User: The exposed patch on this target, a putative restriction endonuclease from Streptoalloteichus, is awkward: greasy helix and strand surfaces sit beside positively charged arginines and lysines. How can one small protein satisfy both? These are the sequences.
Target: MAAPADTSFDPLVEFAGMWDTHLAERHLPYEGLGAAKYDCLGGRLILSLYESAANAHAAGKLYKLLDNTAETVGYRAYLTLNLQFSSNRWIQPDVSVLSAPAKGELWVPAAKFVVPVECVSPSSRRRDRIDKPALCASS
Starting minibinder: MSELLKKLKKYGKKAKPVDVDDDGDMEITIYIFIPKKDKDEKKKKFIEKLLEKLLKKSNPERIPELEENGKVIIVKIRVSFDD

Folding the sequences together gives this model.
Amino acid sequence: MAAPADTSFDPLVEFAGMWDTHLAERHLPYEGLGAAKYDCLGGRLILSLYESAANAHAAGKLYKLLDNTAETVGYRAYLTLNLQFSSNRWIQPDVSVLSAPAKGELWVPAAKFVVPVECVSPSSRRRDRIDKPALCASS
Amino acid sequence: MSELLKKLKKYGKKAKPVDVDDDGDMEITIYIFIPKKDKDEKKKKFIEKLLEKLLKKSNPERIPELEENGKVIIVKIRVSFDD
Repeated sequence: MAAPADTSFDPLVEFAGMWDTHLAERHLPYEGLGAAKYDCLGGRLILSLYESAANAHAAGKLYKLLDNTAETVGYRAYLTLNLQFSSNRWIQPDVSVLSAPAKGELWVPAAKFVVPVECVSPSSRRRDRIDKPALCASS
Repeated sequence: MSELLKKLKKYGKKAKPVDVDDDGDMEITIYIFIPKKDKDEKKKKFIEKLLEKLLKKSNPERIPELEENGKVIIVKIRVSFDD
């Protein structure tokens, strides 16, 4: 007997290695992970979990700085967007500056991005250096 | 159930207790796409202005890290927002 808890499918198991924007639209966000970010690297889903209040504050300050600068040249800053490279390759930067508005788009083409930016705290960086590479290697 | 899913559930619980560390600085990673044929002066000036502003907020005891990886320049700056 495999997993005893649920008799239904589990998207993270069923679609391992097969992720694309189509599957992501139907099955994410994954229930029970809270406010998670999802990157996709050629079908492999990479999760970034849990942001502290300090990280949220820093991202907000960064957004304000970026947007104030961006507006002077007709650009716009956005909080988390899906930066799409292909149907199965994207990342979710914490803050991004775009050269044109993203009106209602879930998947924003890379050509619209001027600069994507990530905010990483020291504690989150240790987890990323130790835990995430191991997870990526196991997939 | 895959080993990945089990690891994610385990890390998710641990990640929630992990807060911003010690000095309160943030590492900001900026990905600058190096244009092959694009000499967009507006984009270049914006990126230079942005980097200048971020470096003014950087921790003077921490040297910014710079790496070129194919078609992307990665800049990592330790910044303190407020106080």

Expert: It needs nonpolar side chains over the greasy parts and compatible charge near the basic ones. In the starting model, binder strand 26–33 pairs with the target strand around Val115–Val120, one binder helix lies over Thr69–Tyr75, and a loop brings in Phe81. Every structure and every binding outcome discussed here is computed; none has been measured.

User: Start with M26I, L66V and N69K together. Met26 touches the target's Asn55, Ala58, Cys119, Val120 and Ser121; Leu66 and Asn69 touch nothing steadily. What happens?

Expert: Predicted affinity is essentially unchanged, so the parent sequence stays as it was. Ile26 now rests on the target's Ala54, Lys69 reaches its Ala137, and Val66 remains idle. Perhaps the edge of the site tolerates different nonpolar contacts, though three edits at once can hide opposing effects.

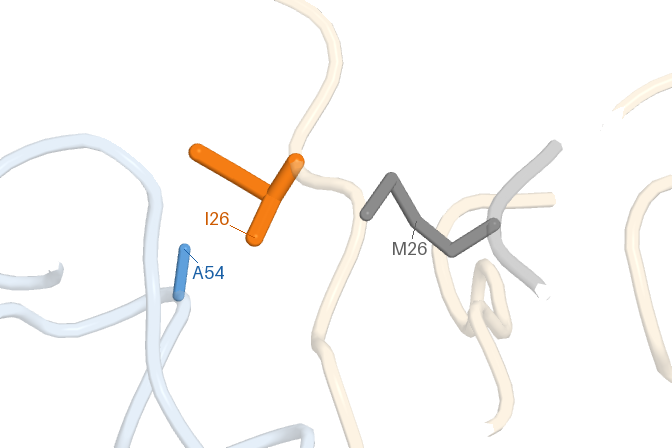
M26I, with the old side chain in gray, the new one in orange and the target's Ala54 in blue. In every panel, a dashed line is a polar contact in that particular model; the text follows the consensus of the predictions, so the two can differ.

User: Next, T29I with K44D. Thr29 pairs with the target's Glu118 through backbone hydrogen bonds, and Lys44 has no steady contact. Does the pair matter?

Expert: This design comes out ahead in the prediction, and both edits join the parent sequence. Ile29 keeps the backbone pairing and adds contacts with the target's Val120 and Asp128, while Asp44 still touches nothing. The larger nonpolar side chain plausibly helps beside Val120, but the two edits are not separated.

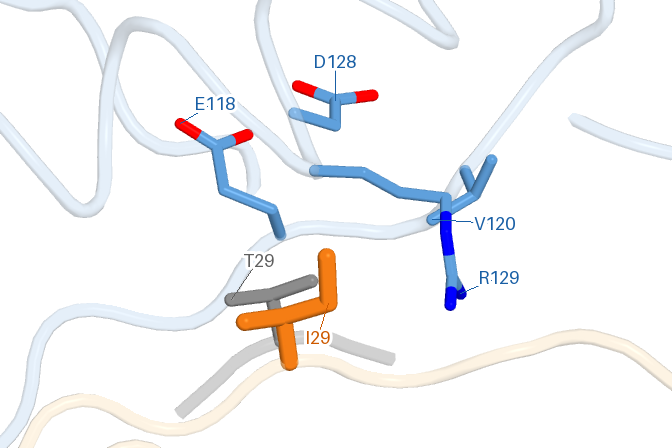
T29I beside the target's Glu118, Val120, Asp128 and Arg129.

User: Consider K76E and F81Q. Lys76 sits near the target's Arg129, like charge facing like, and Phe81 packs against its Ala58, Lys61 and Leu62.

Expert: The pair is expected to hurt badly, so neither edit is kept. Glu76 does gain a salt bridge with the target's Arg125, but Gln81 makes only faint contact with Ala54 and His57. The whole pose shifts, with Ile29 now pairing with Val120 and Tyr31 with Glu118. Losing a nonpolar aromatic from a greasy spot is a likely contributor, though the edits came together.

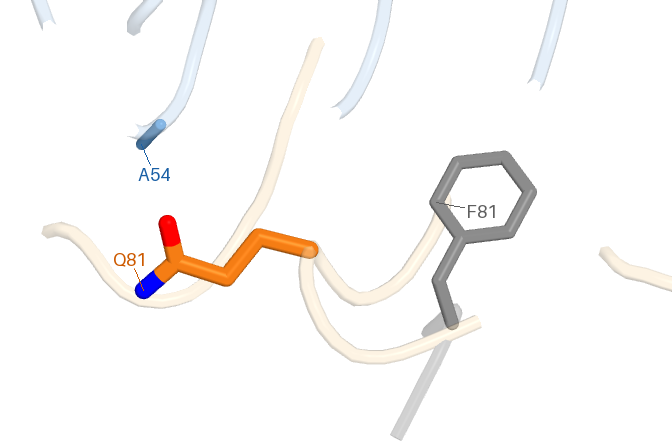
F81Q near the target's Ala54.

User: What about the helix, with K42Y and F46L? Lys42's side chain hydrogen-bonds to the backbone of the target's Val73 and also packs on Val73 and Tyr75. Phe46 covers Thr69, Ala70, Val73, Tyr75, Val97, Val114 and Val115.

Expert: Predicted affinity is much lower, and the parent sequence stands. Tyr42 only grazes the target's Tyr75, and the hydrogen bond to Val73 is gone. Leu46 still reaches most of Phe46's partners, missing Val115. Loss of a polar contact and of aromatic bulk could both contribute; this design can't apportion the blame.

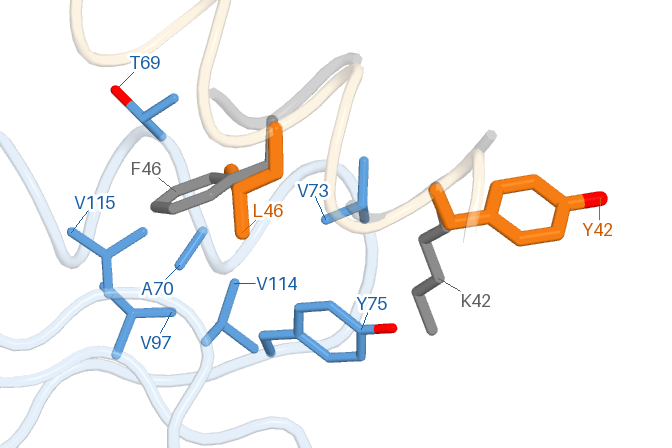
F46L and K42Y over the target's Thr69, Ala70, Val73, Tyr75, Val97, Val114 and Val115.

User: Now a small one: D40E. Asp40, in a loop, lies only loosely against the target's Tyr75. Does one more carbon change anything?

Expert: Not noticeably: the prediction is level, and Asp40 stays. Glu40 has no steady contact. The charge is the same and little contact was there to lose, which probably explains the indifference.

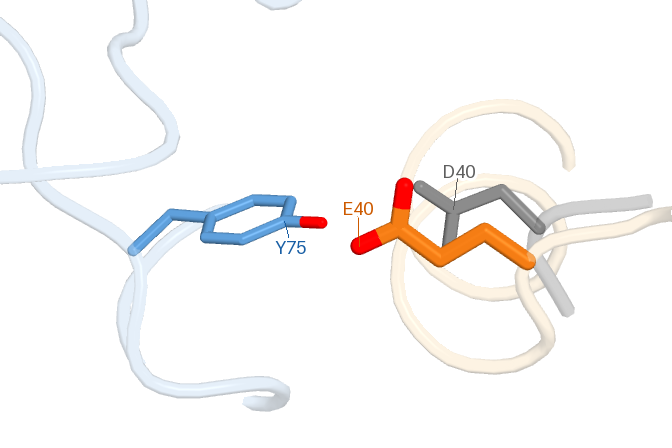
D40E near the target's Tyr75.

User: Suppose Met26 is cut right back with M26A. In the current parent sequence it packs on the target's Ala58 and Cys119.

Expert: The design again ranks about level with its parent, and the edit is not carried forward. Ala26 lies only lightly against Ala58, Cys119, Val120 and Pro122, while the binder's Asp21 picks up contact with the target's Arg125. Side-chain size seems to count for little at this position.

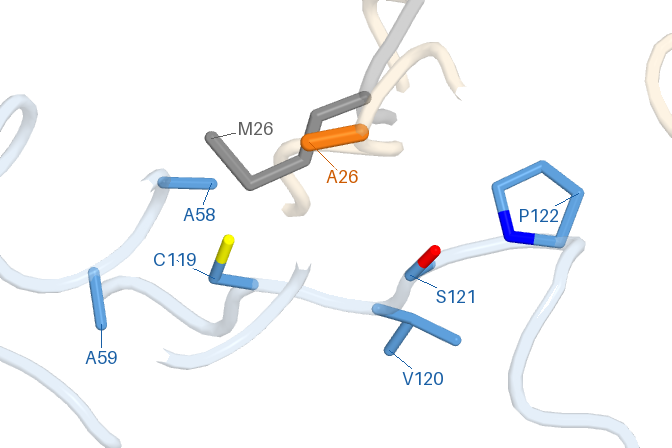
M26A near the target's Ala58, Ala59, Cys119, Val120, Ser121 and Pro122.

User: And V72I? Val72, on the binder's third strand, packs on the target's Cys136 and Ala137.

Expert: No real change is predicted, so Val72 remains. Ile72 touches the same two residues, and binder Arg78 now sits near the target's Arg125, an unhelpful like-charge approach. Swapping one nonpolar branched side chain for a slightly larger one apparently buys nothing here.

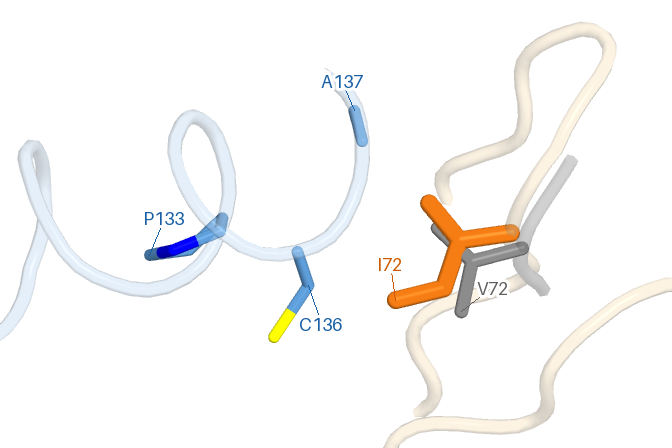
V72I beside the target's Pro133, Cys136 and Ala137.

User: Return to Phe81, this time with F81V alone. The phenylalanine covers the target's Ala58, Lys61 and Leu62. Is being nonpolar enough?

Expert: Apparently not: predicted affinity is lower, and Phe81 stays. Val81 holds on to Ala58 but loses Lys61 and Leu62. Some neighbors adjust, with Ile30 reaching Leu62 and Phe33 reaching Pro133, yet the design still falls behind. The smaller side chain probably leaves part of the greasy surface uncovered.

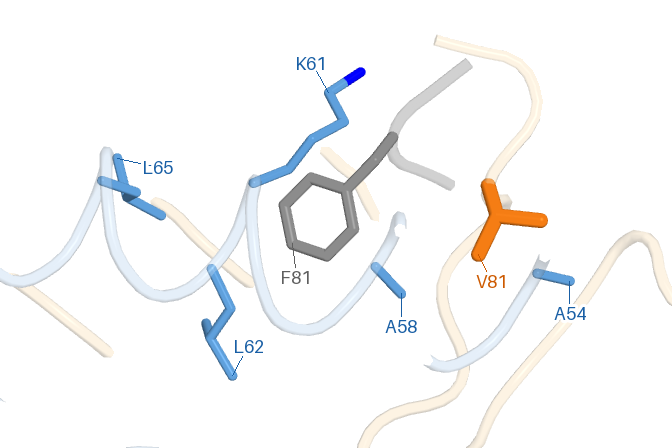
F81V near the target's Ala54, Ala58, Lys61, Leu62 and Leu65.

User: Try three at once: M26I, K45E and I77M. Met26 packs on the target's Ala58 and Cys119; Lys45 and Ile77 have no steady contacts.

Expert: This combination is expected to help, and all three edits enter the parent sequence. Ile26 keeps Ala58, Glu45 now packs on the target's Val73, and Met77 stays out of contact. Elsewhere contacts are traded: Lys42 gains Gly74, while Phe33 loses Phe85. The contacts don't show clearly which edit matters.

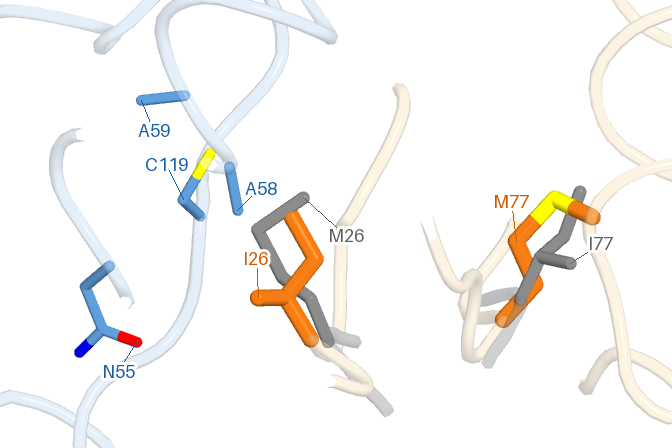
M26I and I77M near the target's Asn55, Ala58, Ala59 and Cys119.

User: Does N69K do anything by itself? Asn69 now packs on the target's Ala137.

Expert: The prediction is a tie, so Asn69 is retained. Lys69 packs on the same alanine. A small nonpolar partner such as Ala137 probably offers the added charge nothing to work with.

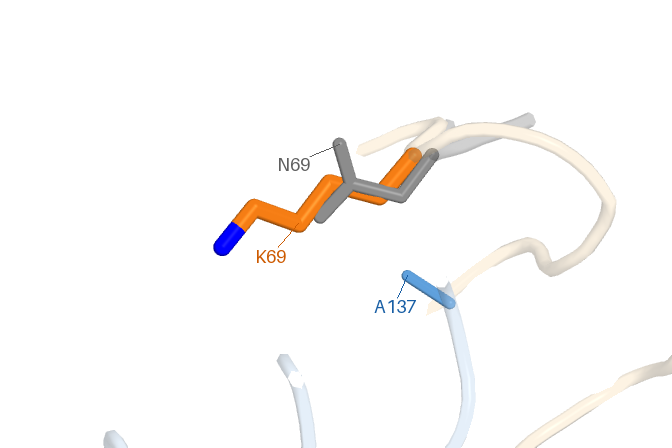
N69K beside the target's Ala137.

User: Then F81R. Phe81 still packs on the target's Ala58, Lys61 and Leu62; could a long, charged side chain cover the same ground?

Expert: It comes out far behind in the prediction, and the edit is dropped. Arg81 packs on Ala54 instead, abandoning all three earlier partners. As a single edit, this points squarely at position 81: a positive charge probably suits neither the greasy surface nor nearby Lys61.

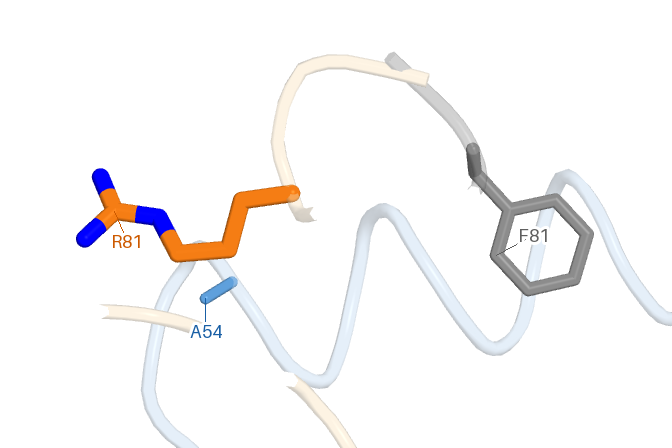
F81R near the target's Ala54.

User: Take E65K and F81K together. Glu65 forms a salt bridge with the target's Arg129, and Phe81 has its usual three partners.

Expert: Predicted affinity drops sharply, leaving the parent sequence unchanged. Lys65 has no steady contact, Lys81 merely brushes the target's His57, and Glu27's salt bridge with Arg125 disappears too. Extra positive charge on an already basic patch is a plausible cause, though the two edits can't be separated here.

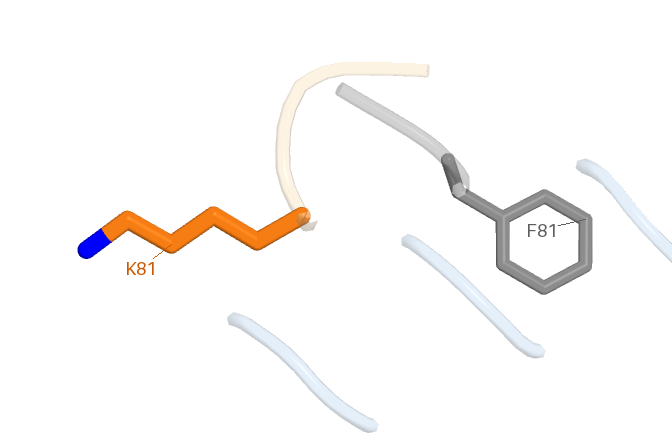
F81K, with no target residue close enough to be drawn.

User: What if K14I and P17I are added while I29T restores the original threonine? Lys14 and Pro17 touch nothing steadily. Ile29 pairs with Glu118 and packs on the target's Val120, Asp128 and Arg129.

Expert: The design is expected to be much weaker, and none of it is kept. Thr29 retains the backbone pairing but loses the side-chain packing. Ile14 and Ile17 make only glancing contacts, and salt bridges from Glu27 and Glu65 to Arg129 vanish. Lost nonpolar contact at position 29 may contribute, but the companion edits cloud the result.

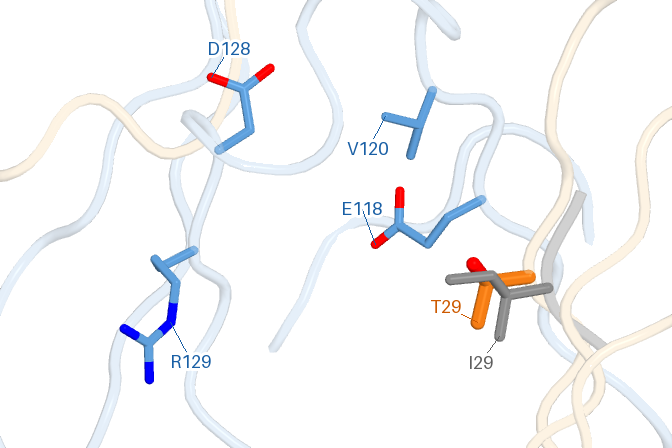
I29T beside the target's Glu118, Val120, Asp128 and Arg129.

User: Back on the helix: K42Y, L50P and K57M. Lys42 holds the backbone of the target's Val73 and packs on Val73, Gly74 and Tyr75; Leu50 packs on Leu66, and Lys57 on Leu65.

Expert: This falls far behind, and the parent sequence is untouched. The model gives no trustworthy placement for the binder, so new contacts can't be read. Proline is a poor fit inside a helix, which makes L50P a natural suspect, though not an isolated one.

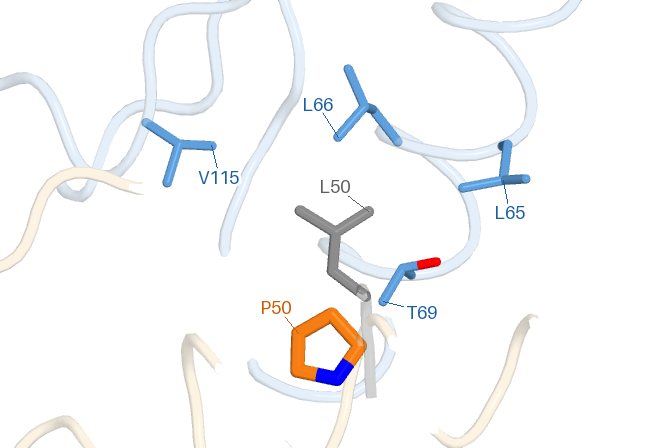
L50P laid onto the earlier pose, near the target's Leu65, Leu66, Thr69 and Val115.

User: How about S80N, right next to Phe81? Ser80 has no steady contact with the target.

Expert: Nothing much changes in the prediction, and Ser80 stays. Asn80 also makes no steady contact, although Lys53 loses its packing on the target's Thr69. One small polar residue replacing another away from the interface would be expected to matter little.

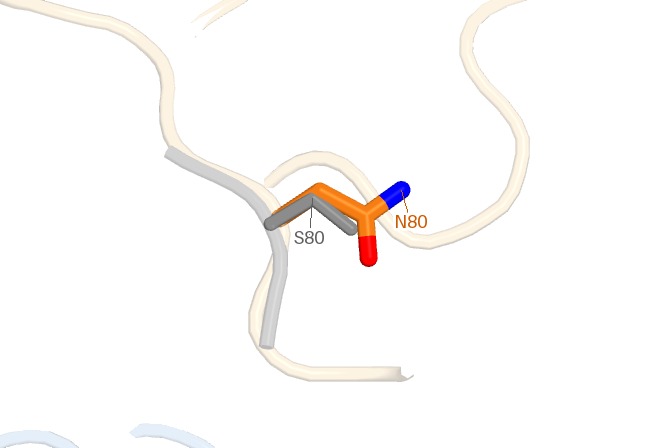
S80N, with no target residue close enough to be drawn.

User: Now Y31W, K42Y and F46L. Tyr31 pairs with the target's Pro116 through the backbone and packs on Pro116, Lys132, Pro133 and Cys136. Lys42 grips Val73, and Phe46 fills the pocket from Thr69 to Val115.

Expert: Predicted affinity is far lower, so all three are rejected. Trp31 keeps the pairing and most of its packing, but Tyr42 retains only Val73 and loses the hydrogen bond. Leu46 no longer touches Val97, Val114 or Val115. Reduced coverage by the smaller, non-aromatic Leu46 may be part of it, without being separable from the rest.

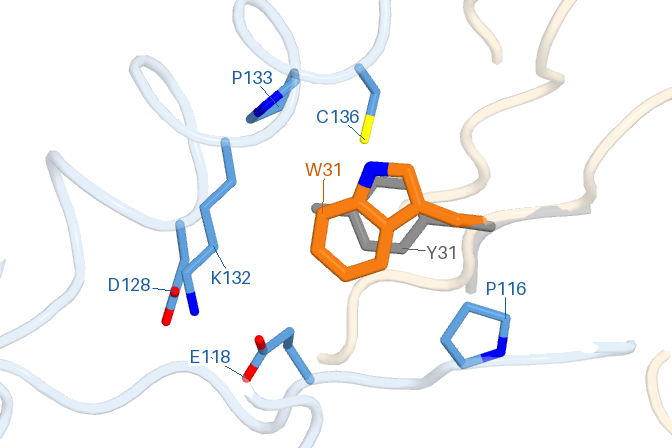
Y31W among the target's Pro116, Glu118, Asp128, Lys132, Pro133 and Cys136.

User: And K43F? Lys43's backbone hydrogen-bonds to the target's Tyr75, and its side chain packs on Val114.

Expert: This single edit comes out ahead, and Phe43 joins the parent sequence. It keeps both contacts, while Phe33 gains Phe85 and a backbone pairing with Val114, and Leu50 gains Val115. A nonpolar aromatic probably suits Val114 better than a charged lysine does.

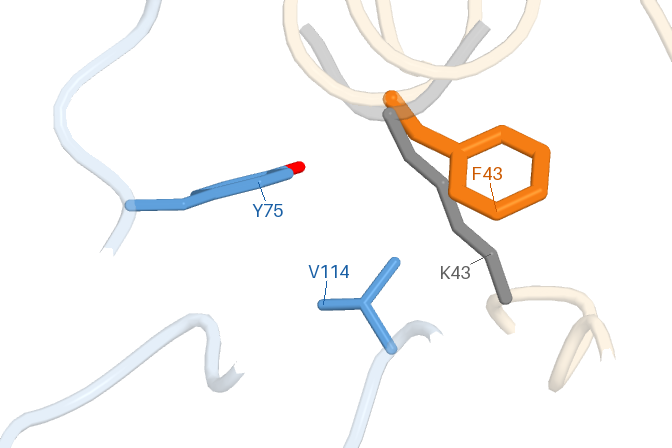
K43F beside the target's Tyr75 and Val114.

User: Consider E45R, which reverses the charge. Glu45 packs on the target's Val73.

Expert: The two designs are predicted to be on a par, so Glu45 stays. Arg45 touches Val73 only lightly. With a nonpolar partner, the sign of the charge seems to matter little.

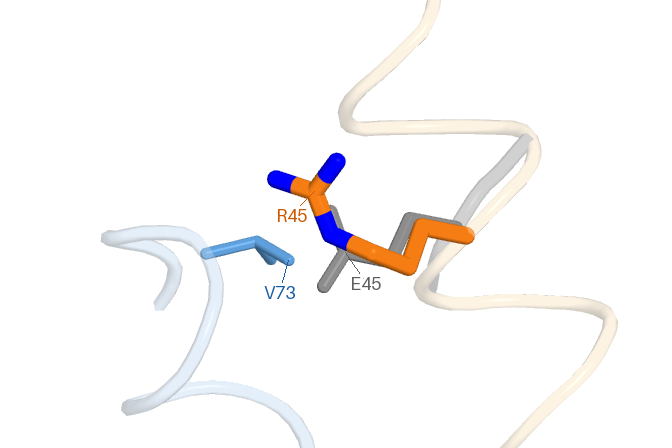
E45R near the target's Val73.

User: Where does that leave the overall best?

Expert: It is the parent sequence carrying M26I, T29I, K43F, K44D, K45E and I77M, with predicted affinity far higher than the starting design's.
Final binder: MSELLKKLKKYGKKAKPVDVDDDGDIEIIIYIFIPKKDKDEKFDEFIEKLLEKLLKKSNPERIPELEENGKVIIVKMRVSFDD

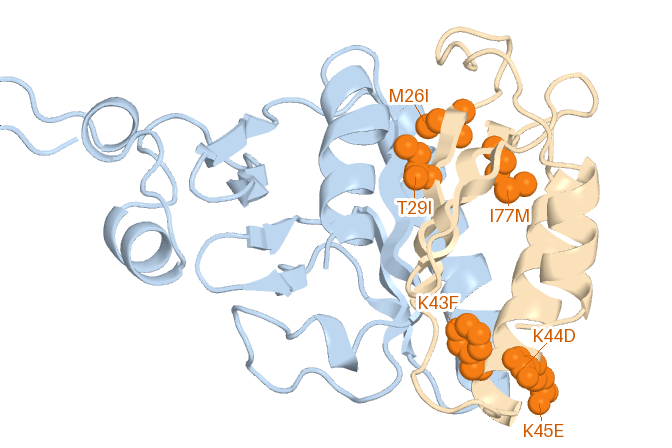
The whole final complex, target pale blue and binder pale orange, with changed side chains as orange spheres.

User: So what does this target want from a binder?

Expert: The predictions favor a large nonpolar aromatic at position 81, over the target's Ala58, Lys61 and Leu62. Valine there is worse and arginine far worse, each tested alone; glutamine and lysine also fail, in company. They favor phenylalanine over lysine at 43, against Val114.

Other lessons are less certain. Isoleucine at 29 looks better than threonine in both directions, but always with companion edits. Keeping Lys42 and Phe46 over the Val73–Val115 region is prudent, since every design that changes them does badly, though never one at a time. Leu50 is best left alone, and proline avoided in that helix.

Along the strand, Ile28, Ile30 and Phe33 supply nonpolar contact in the final model, but no edit tests them. Glu27 and Glu65 form salt bridges with the target's Arg129, so acidic residues are sensible there and extra positive charge is a risk. Positions 26, 40, 45, 69, 72 and 80 tolerate the single edits tried, which makes them poor places to look for large predicted gains.